# Mutations in a nanobody against a DUF6968 domain-containing protein

Target, a DUF6968 domain-containing protein from Alphaproteobacteria: MAVSFVQRTFSVDGAEVTCRFFLPEPEQGGHFQCRYEIAWPEGSRFRKAYAVDEVQALLLAMQMAHAELLSERENNGRQVLWLDQRSLGLPIANSIRDLDPGSSF

Starting nanobody, numbered sequentially along the chain: EVQLVESGGGLVQPGGSLTLSCAASGFTIEDNAMAWYRQAPGKKRELVAGIFFADLKKYMDSVKGRFTISRDNAKNSVYLQMNSLRAEDTAVYYCATSLPINTLDFNVDYNLWGQGTLVTVSS

Co-folded model of the target and the binder:
């Protein structure tokens, strides 16, 4: 069983949903990828971020996971919380900061 | 070769509706930031709507509630549904994206543009 590098558990409509990030890995062409998993109640989904170095790949993966969680609020009306608060404590892309205005990253 | 091709423009009466299409080739639009811009004669090109990773969407204030951006990954296409059209919506509409991909940033310099499709709203 693959072991995540870091993870966070969210509440989605009362269910525990764990988001797992894996170690960034080199890929062809000198770039890096960072895989992540969101274990949704309806089934786990895996995605990858691609970037020029390990740090950018991890940050982008966290921003992508943040966007997916916020999309469930915006598009599917789900309540998504971390530690009983709406701010999810993940890095956020500037263009969607209005969707998590409490984000400090 | 990568390209974007807009279609669906035309002449429509105020209050009418049009659907614009943007077909992408040479790259996959899934996860890409895709945007519609418009430019009226003598005016600056302005962002109308964007669709981003996880289908997050943004709209300029004057079109909120009237326009809807969407994508169909199977057809590799982005759409702009325009309802309740007004004379001030008259413009050439452009589809745009940034390559290499930056899927989360609405404020990127878009560097791949279509040739545009004209929308005229007139009595």
């Amino acid at each position: 069983m693959a072991v995540s590098f870091v993870q966070r558990t969210f509440s989605v409509d009362g269910a525990e949903v764990t988001c797992r990030f894996f170690l960034p890995e080199p890929e062809q062409g000198g770039h890096f990828q960072c895989r992540y998993e969101i274990a949704w109640p309806e089934g786990s989904r895996f995605r990858k971020a691609y970037a020029v170095d390990e740090v950018q790949a991890l940050l982008l993966a966290m921003q992508m996971a943040h966007a997916e969680l916020l999309s469930e609020r915006e598009n599917n009306g789900r309540q998504v919380l971390w530690l009983d608060q709406r701010s999810l404590g993940l890095p956020i892309a500037n263009s969607i900061r209005d969707l998590d205005p409490g984000s400090s990253f | 070769e990568v390209q974007l091709v807009e279609s669906g423009g035309g002449l429509v009466q105020p209050g009418g509706s049009l659907t614009l299409s943007c077909a992408a080739s040479g790259f996959t639009i899934e996860d890409n930031a895709m945007a519609w811009y418009r430019q009226a004669p003598g005016k600056k090109r302005e962002l109308v709507a964007g669709i981003f990773f996880a289908d997050l969407k943004k709209y300029m204030d004057s079109v909120k509630g009237r326009f809807t951006i969407s994508r169909d990954n199977a057809k590799n296409s982005v759409y702009l549904q325009m309802n309740s059209l007004r004379a001030e919506d008259t413009a050439v509409y452009y589809c745009a994206t940034s390559l290499p991909i930056n899927t989360l940033d609405f404020n990127v310099d878009y560097n791949l543009w279509g040739q545009g499709t004209l929308v005229t709203v007139s009595s």

Every structure here was predicted, and all binding outcomes were inferred from those models without any measurement.

1. L56D replaced a CDR2 leucine that lay against the target's Ala67, Ser71, Glu74, Ile96 and Leu99. The mutation was expected to hurt badly. The nanobody could no longer be placed reliably, probably because a carboxylate is costly to bury in this largely nonpolar patch.

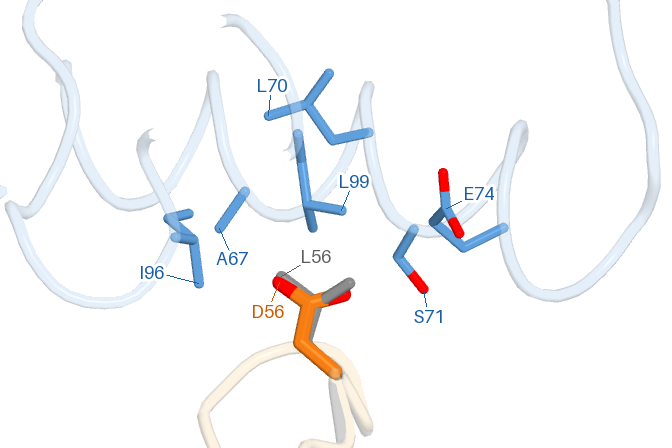
L56D overlaid on the earlier pose, with the old side chain gray, the new one orange, and target residues including Ala67, Ile96 and Leu99 blue. These views use one predicted model apiece and draw its polar contacts as dashes; only those that persist from model to model count as bonds in the text.

2. D105E lengthened a CDR3 aspartate that only grazed target Ser95. No real change in binding was predicted. The glutamate reached target Ala93 and hydrogen-bonded to Asn94 and Ser95, while binder Ile101 met target His31, Tyr50 and Ala51. Why these additions brought no benefit was unclear.

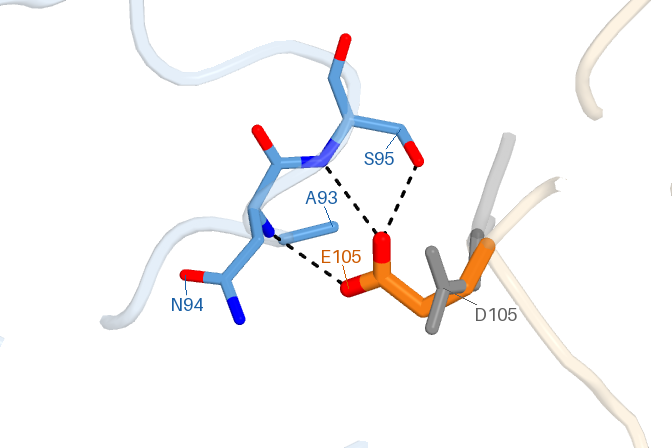
D105E with target Ala93, Asn94 and Ser95.

3. L104M altered a CDR3 leucine that touched target Gln63 and Ala93 and made a backbone hydrogen bond to Ser95. It was expected neither to help nor to hurt. Methionine kept Ala93, traded Gln63 for Met64 and lost the bond, apparently an even exchange.

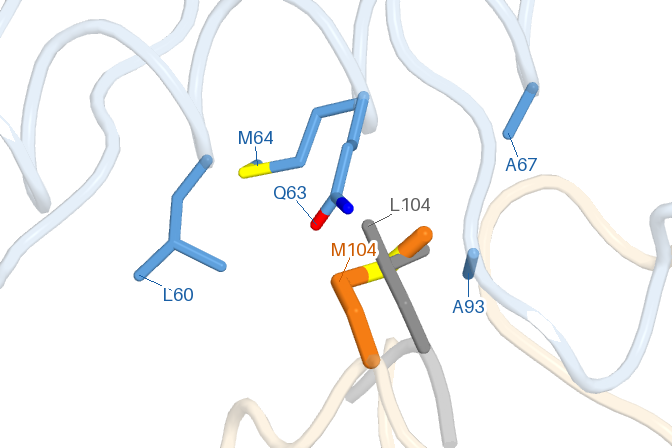
L104M with target Gln63, Met64 and Ala93.

4. Y110F removed the hydroxyl from a CDR3 tyrosine with no lasting target contact. Predicted binding stayed about level. Phenylalanine also stayed off the interface, so the hydroxyl probably had little to contribute.

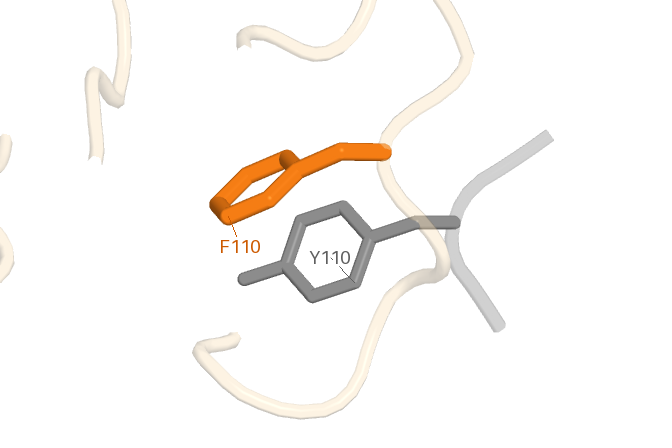
Y110F, with no target residue near enough to draw.

5. L99I changed another CDR3 residue that did not steadily engage the target. The mutation was predicted to be neutral. Isoleucine made no steady contact either, although binder Ile101 gained target His31, Tyr50 and Ala51, and binder Lys58 lost its hydrogen bond to target Ser95.

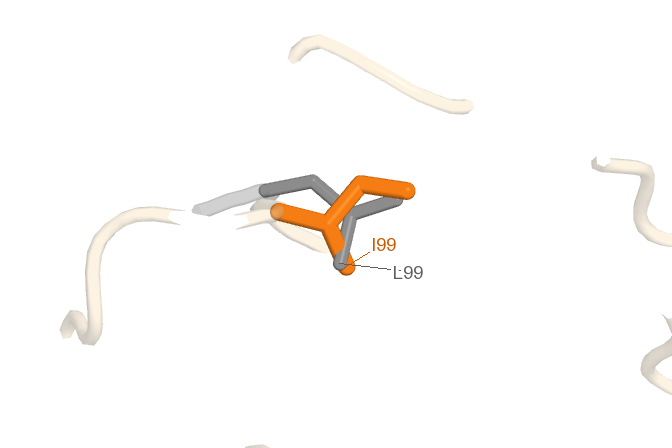
L99I, with the old binder overlaid on the new pose and no target residue within drawing range.

6. A54R enlarged a CDR2 alanine that sat against target Glu68 and bonded through its backbone to Ser71. This was expected to hurt. Arginine kept those contacts and added a salt bridge to target Glu72 and a backbone bond to Asn75. It also approached the target's Arg45 and Arg47, whose repulsion may have outweighed the gains.

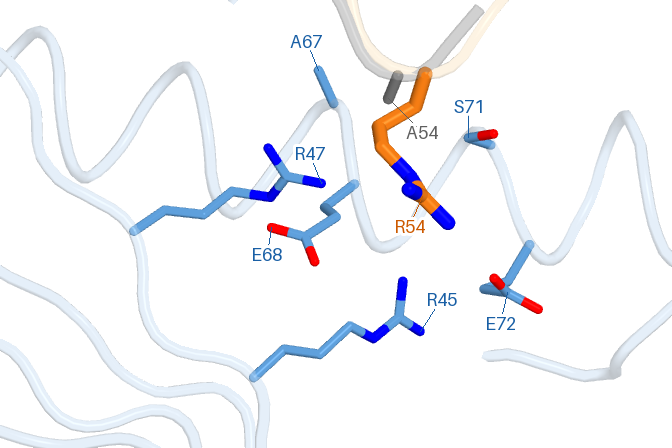
A54R with target Arg45, Arg47, Glu68 and Glu72.

7. F53Y+K58Q changed two CDR2 residues. Phe53 had rested on target Arg47, Met64, Ala67 and Glu68, while Lys58 had paired with target Asp98 and bonded to the Ser95 backbone. Together the mutations were expected to hurt. Tyrosine hydrogen-bonded to target Tyr36, Arg47 and Glu68 but left Ala67, and glutamine kept the Ser95 bond without the salt bridge. Burial of the hydroxyl or loss of the charge could have been responsible.

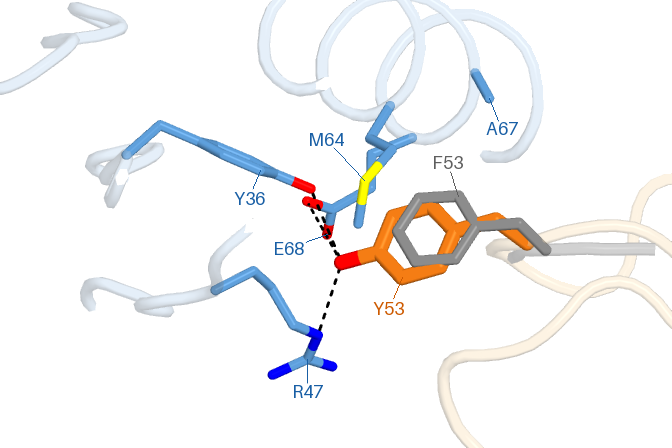
F53Y with target Tyr36, Arg47, Met64 and Glu68.

8. D31Y+F53E replaced both the CDR1 aspartate that formed a salt bridge with target Arg47 and the ring lying on Arg47, Met64, Ala67 and Glu68. The pair was expected to hurt severely, and no dependable model of the complex emerged. Losing the bridge while putting an acid near target Glu68 was a plausible cause, though neither mutation was tested alone.

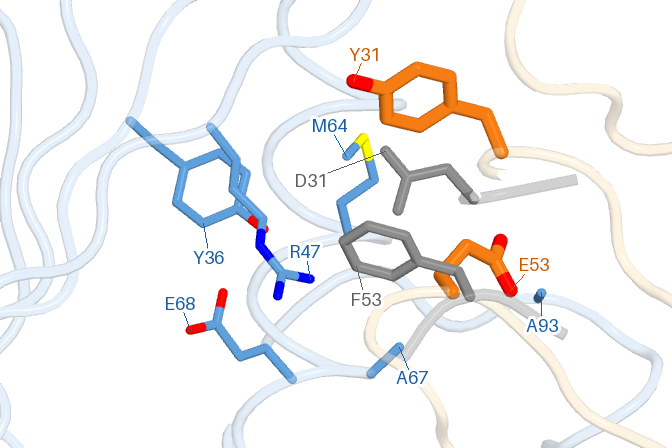
D31Y+F53E with target Arg47, Met64, Ala67 and Glu68.

9. L104W put a bulky ring in place of the leucine contacting target Gln63, Ala93 and Ser95. The prediction showed little difference. Tryptophan kept Gln63 and Ala93 and reached target Leu60, which perhaps offset the lost backbone bond to Ser95.

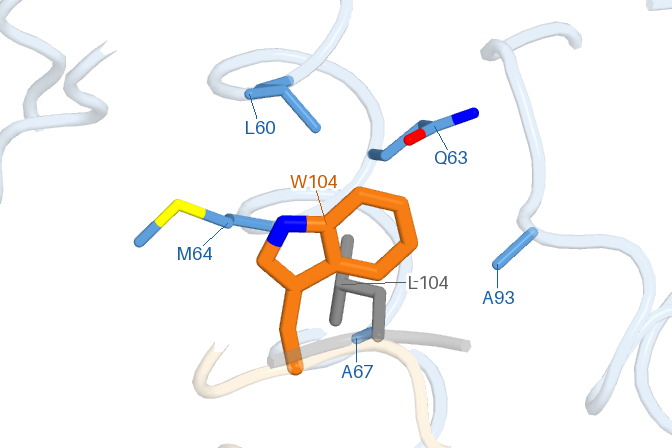
L104W with target Leu60, Gln63 and Ala93.

10. L56K placed a positive charge where leucine had nestled among target Ala67, Ser71, Glu74, Ile96 and Leu99. It was expected to hurt greatly, and the binding mode became uncertain. With both charges faring poorly, even lysine near Glu74, the patch seemed to need a hydrophobic partner.

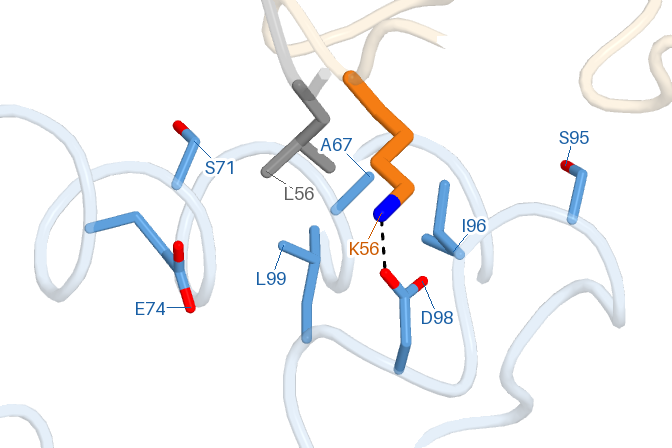
L56K with target Ala67, Glu74, Ile96 and Leu99.

11. F106I exchanged a CDR3 phenylalanine that brushed target Ser95. Binding was expected to stay much the same, leaving the starting sequence as the working design. Isoleucine settled more closely on Ser95, and the aromatic ring appeared dispensable.

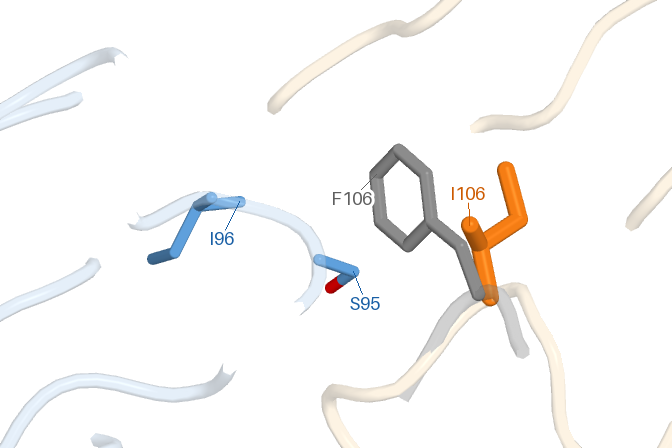
F106I with target Ser95 and Ile96.

12. K57P+K58R altered adjacent CDR2 lysines, the first without a stable target contact and the second bound to target Asp98 and the Ser95 backbone. This mutant was expected to help and became the working design. Arginine preserved both interactions and lay along target Ile96 and Leu99. Binder Phe52 also gained target Ala93 and Ser95, and binder Ile101 gained target His31. Arginine's broader surface or a loop stiffened by proline might explain the gain.

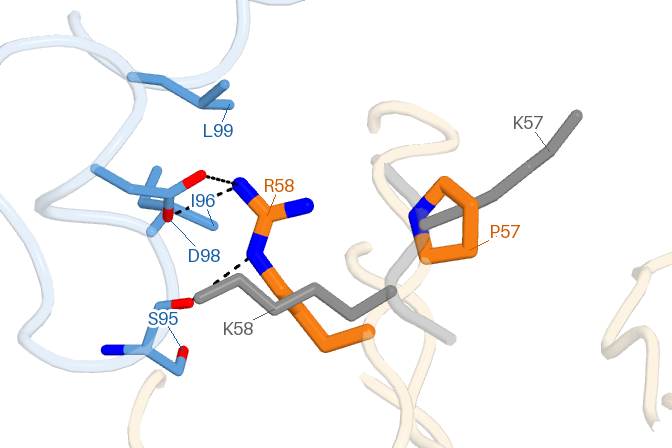
K57P+K58R with target Ser95, Ile96, Asp98 and Leu99.

13. F52T shrank the CDR2 phenylalanine that now leaned on target Ala93, Ser95 and Ile96. Expected to help, it was carried forward. Threonine only skimmed Ile96, but binder Ala54 reached target Ala67 and binder Asn102 reached target Leu60 and Met64. Removing the ring may have let the surrounding loops seat more comfortably.

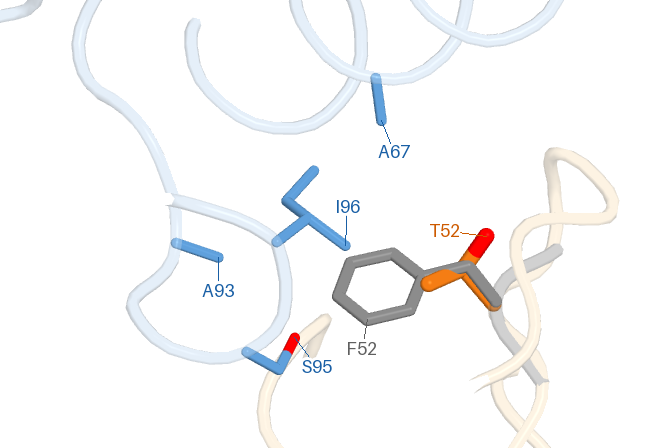
F52T with target Ala67, Ala93, Ser95 and Ile96.

14. E30D+R58G shortened a CDR1 glutamate at the fringe of target Arg47 and removed the arginine engaging target Ser95, Ile96, Asp98 and Leu99. The predicted effect was neutral, and the pair was not kept. Glycine lost those contacts, while the backbone of binder Asp30 bonded to Arg47. Target Ser95 gained hydrogen bonds with binder Asp105 and Phe106 and lost its bond with Leu104. These shifts may have compensated for the missing arginine.

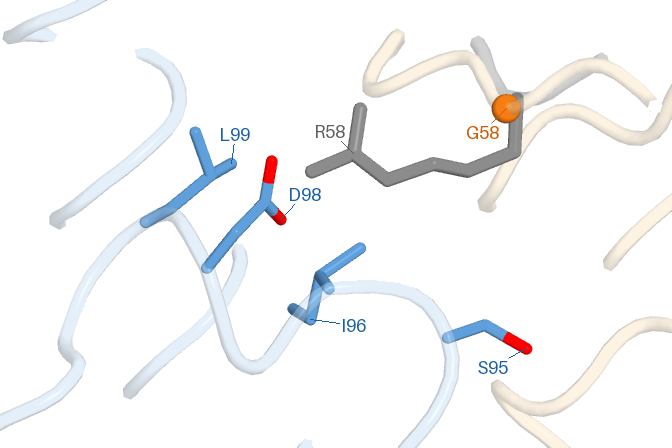
R58G with target Ser95, Ile96, Asp98 and Leu99.

15. L104Y replaced a leucine that, in the working design, touched target Gln63, Met64 and Ala93 and bonded through its backbone to Ser95. The change was expected to hurt. Tyrosine retained only Gln63 and Ala93, and binder Asn102 left target Leu60, although binder Phe53 gained target Ala67. The ring perhaps fitted poorly in this background, but bulk alone was a doubtful explanation because tryptophan had been tolerated earlier.

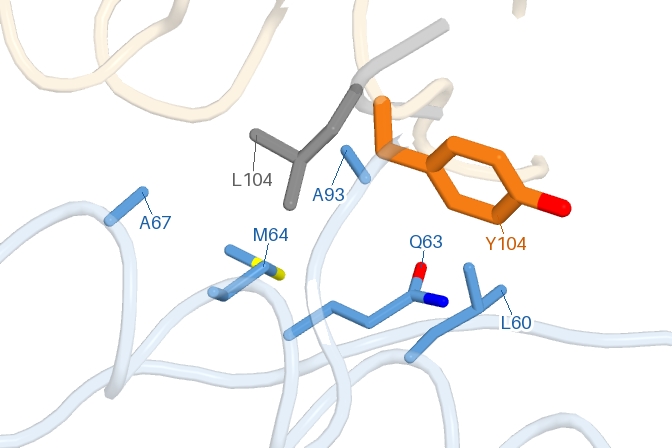
L104Y with target Leu60, Gln63, Met64 and Ala93.

16. L104S put a small polar residue in place of the same leucine, beside target Gln63, Met64 and Ala93. Serine was expected to help, so it joined the working design. It made only glancing contact with those residues, while the nearby CDR3 contacts shifted. Binder Pro100 took over target His31 from Ile101, and binder Asn102 met target Ala49 and bonded to the Lys48 backbone, giving up a backbone-to-backbone bond with Tyr50. Binder Ala54 also left target Glu68. The benefit probably came from how the loop settled.

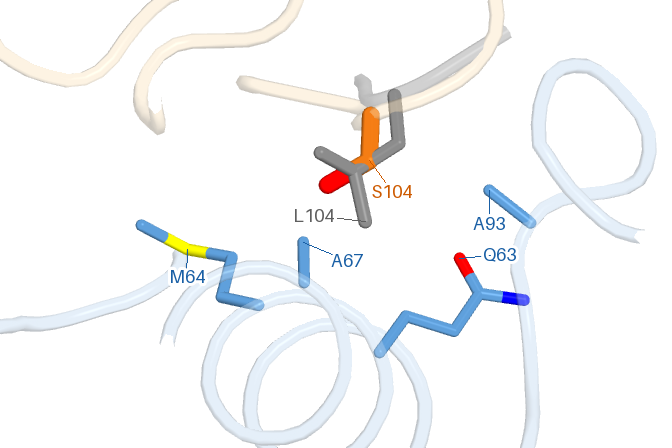
L104S with target Gln63, Met64, Ala67 and Ala93.

17. D55S+R58L changed a CDR2 aspartate whose backbone bonded to target Asn75, along with the arginine that paired with target Asp98 and touched Leu99. The combination was expected to hurt and was set aside. Serine kept the backbone bond, whereas leucine contacted only target Ser95. The lost salt bridge may have mattered, but glycine had been tolerated at 58 in another pairing, so a poor leucine fit or the change at 55 remained possible causes.

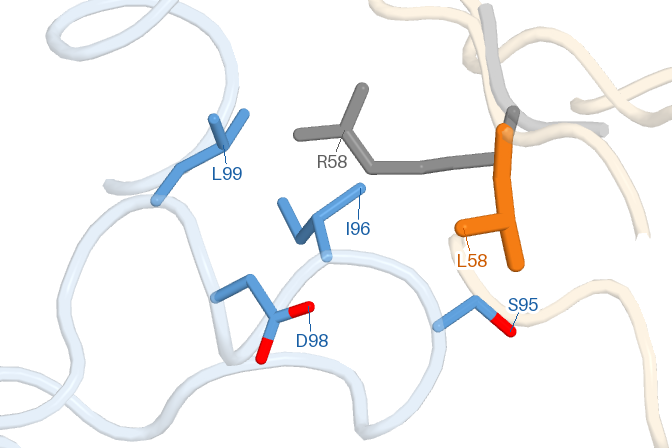
R58L with target Ser95, Ile96, Asp98 and Leu99.

The best design carried F52T+K57P+K58R+L104S and was predicted to bind far better than the start, with a confidently modelled interface.

Its sequence was: EVQLVESGGGLVQPGGSLTLSCAASGFTIEDNAMAWYRQAPGKKRELVAGITFADLPRYMDSVKGRFTISRDNAKNSVYLQMNSLRAEDTAVYYCATSLPINTSDFNVDYNLWGQGTLVTVSS

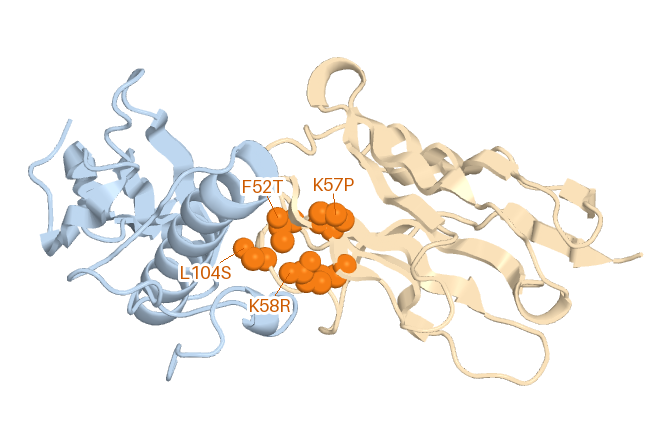
The final complex, with the target pale blue, the binder pale orange and side chains differing from the start as orange spheres.

The predictions favored a binder anchored by hydrophobic CDR2 side chains: Leu56 in the patch around target Ala67, Leu70, Ile96 and Leu99, and Phe53 against target Arg47 and Met64. The evidence was firmest for Leu56, since Phe53 was only changed in pairs. Around these anchors, binder Asp31 and Arg58 formed salt bridges with target Arg47 and Asp98, though Arg58 was not always needed, and the backbone at binder positions 54 and 55 bonded to target Ser71 and Asn75. In CDR3, Pro100, Ile101 and Asn102 covered target His31 and the stretch from Lys48 to Val52, while Asp105 and Phe106 held the target loop around Ser95 and tolerated similar replacements.

Small polar side chains were preferred at binder positions 52 and 104, even though they touched the target less. The models disfavored either charge at 56, arginine at 54 and tyrosine at 104, as well as paired mutations that replaced Phe53 while giving up a salt bridge.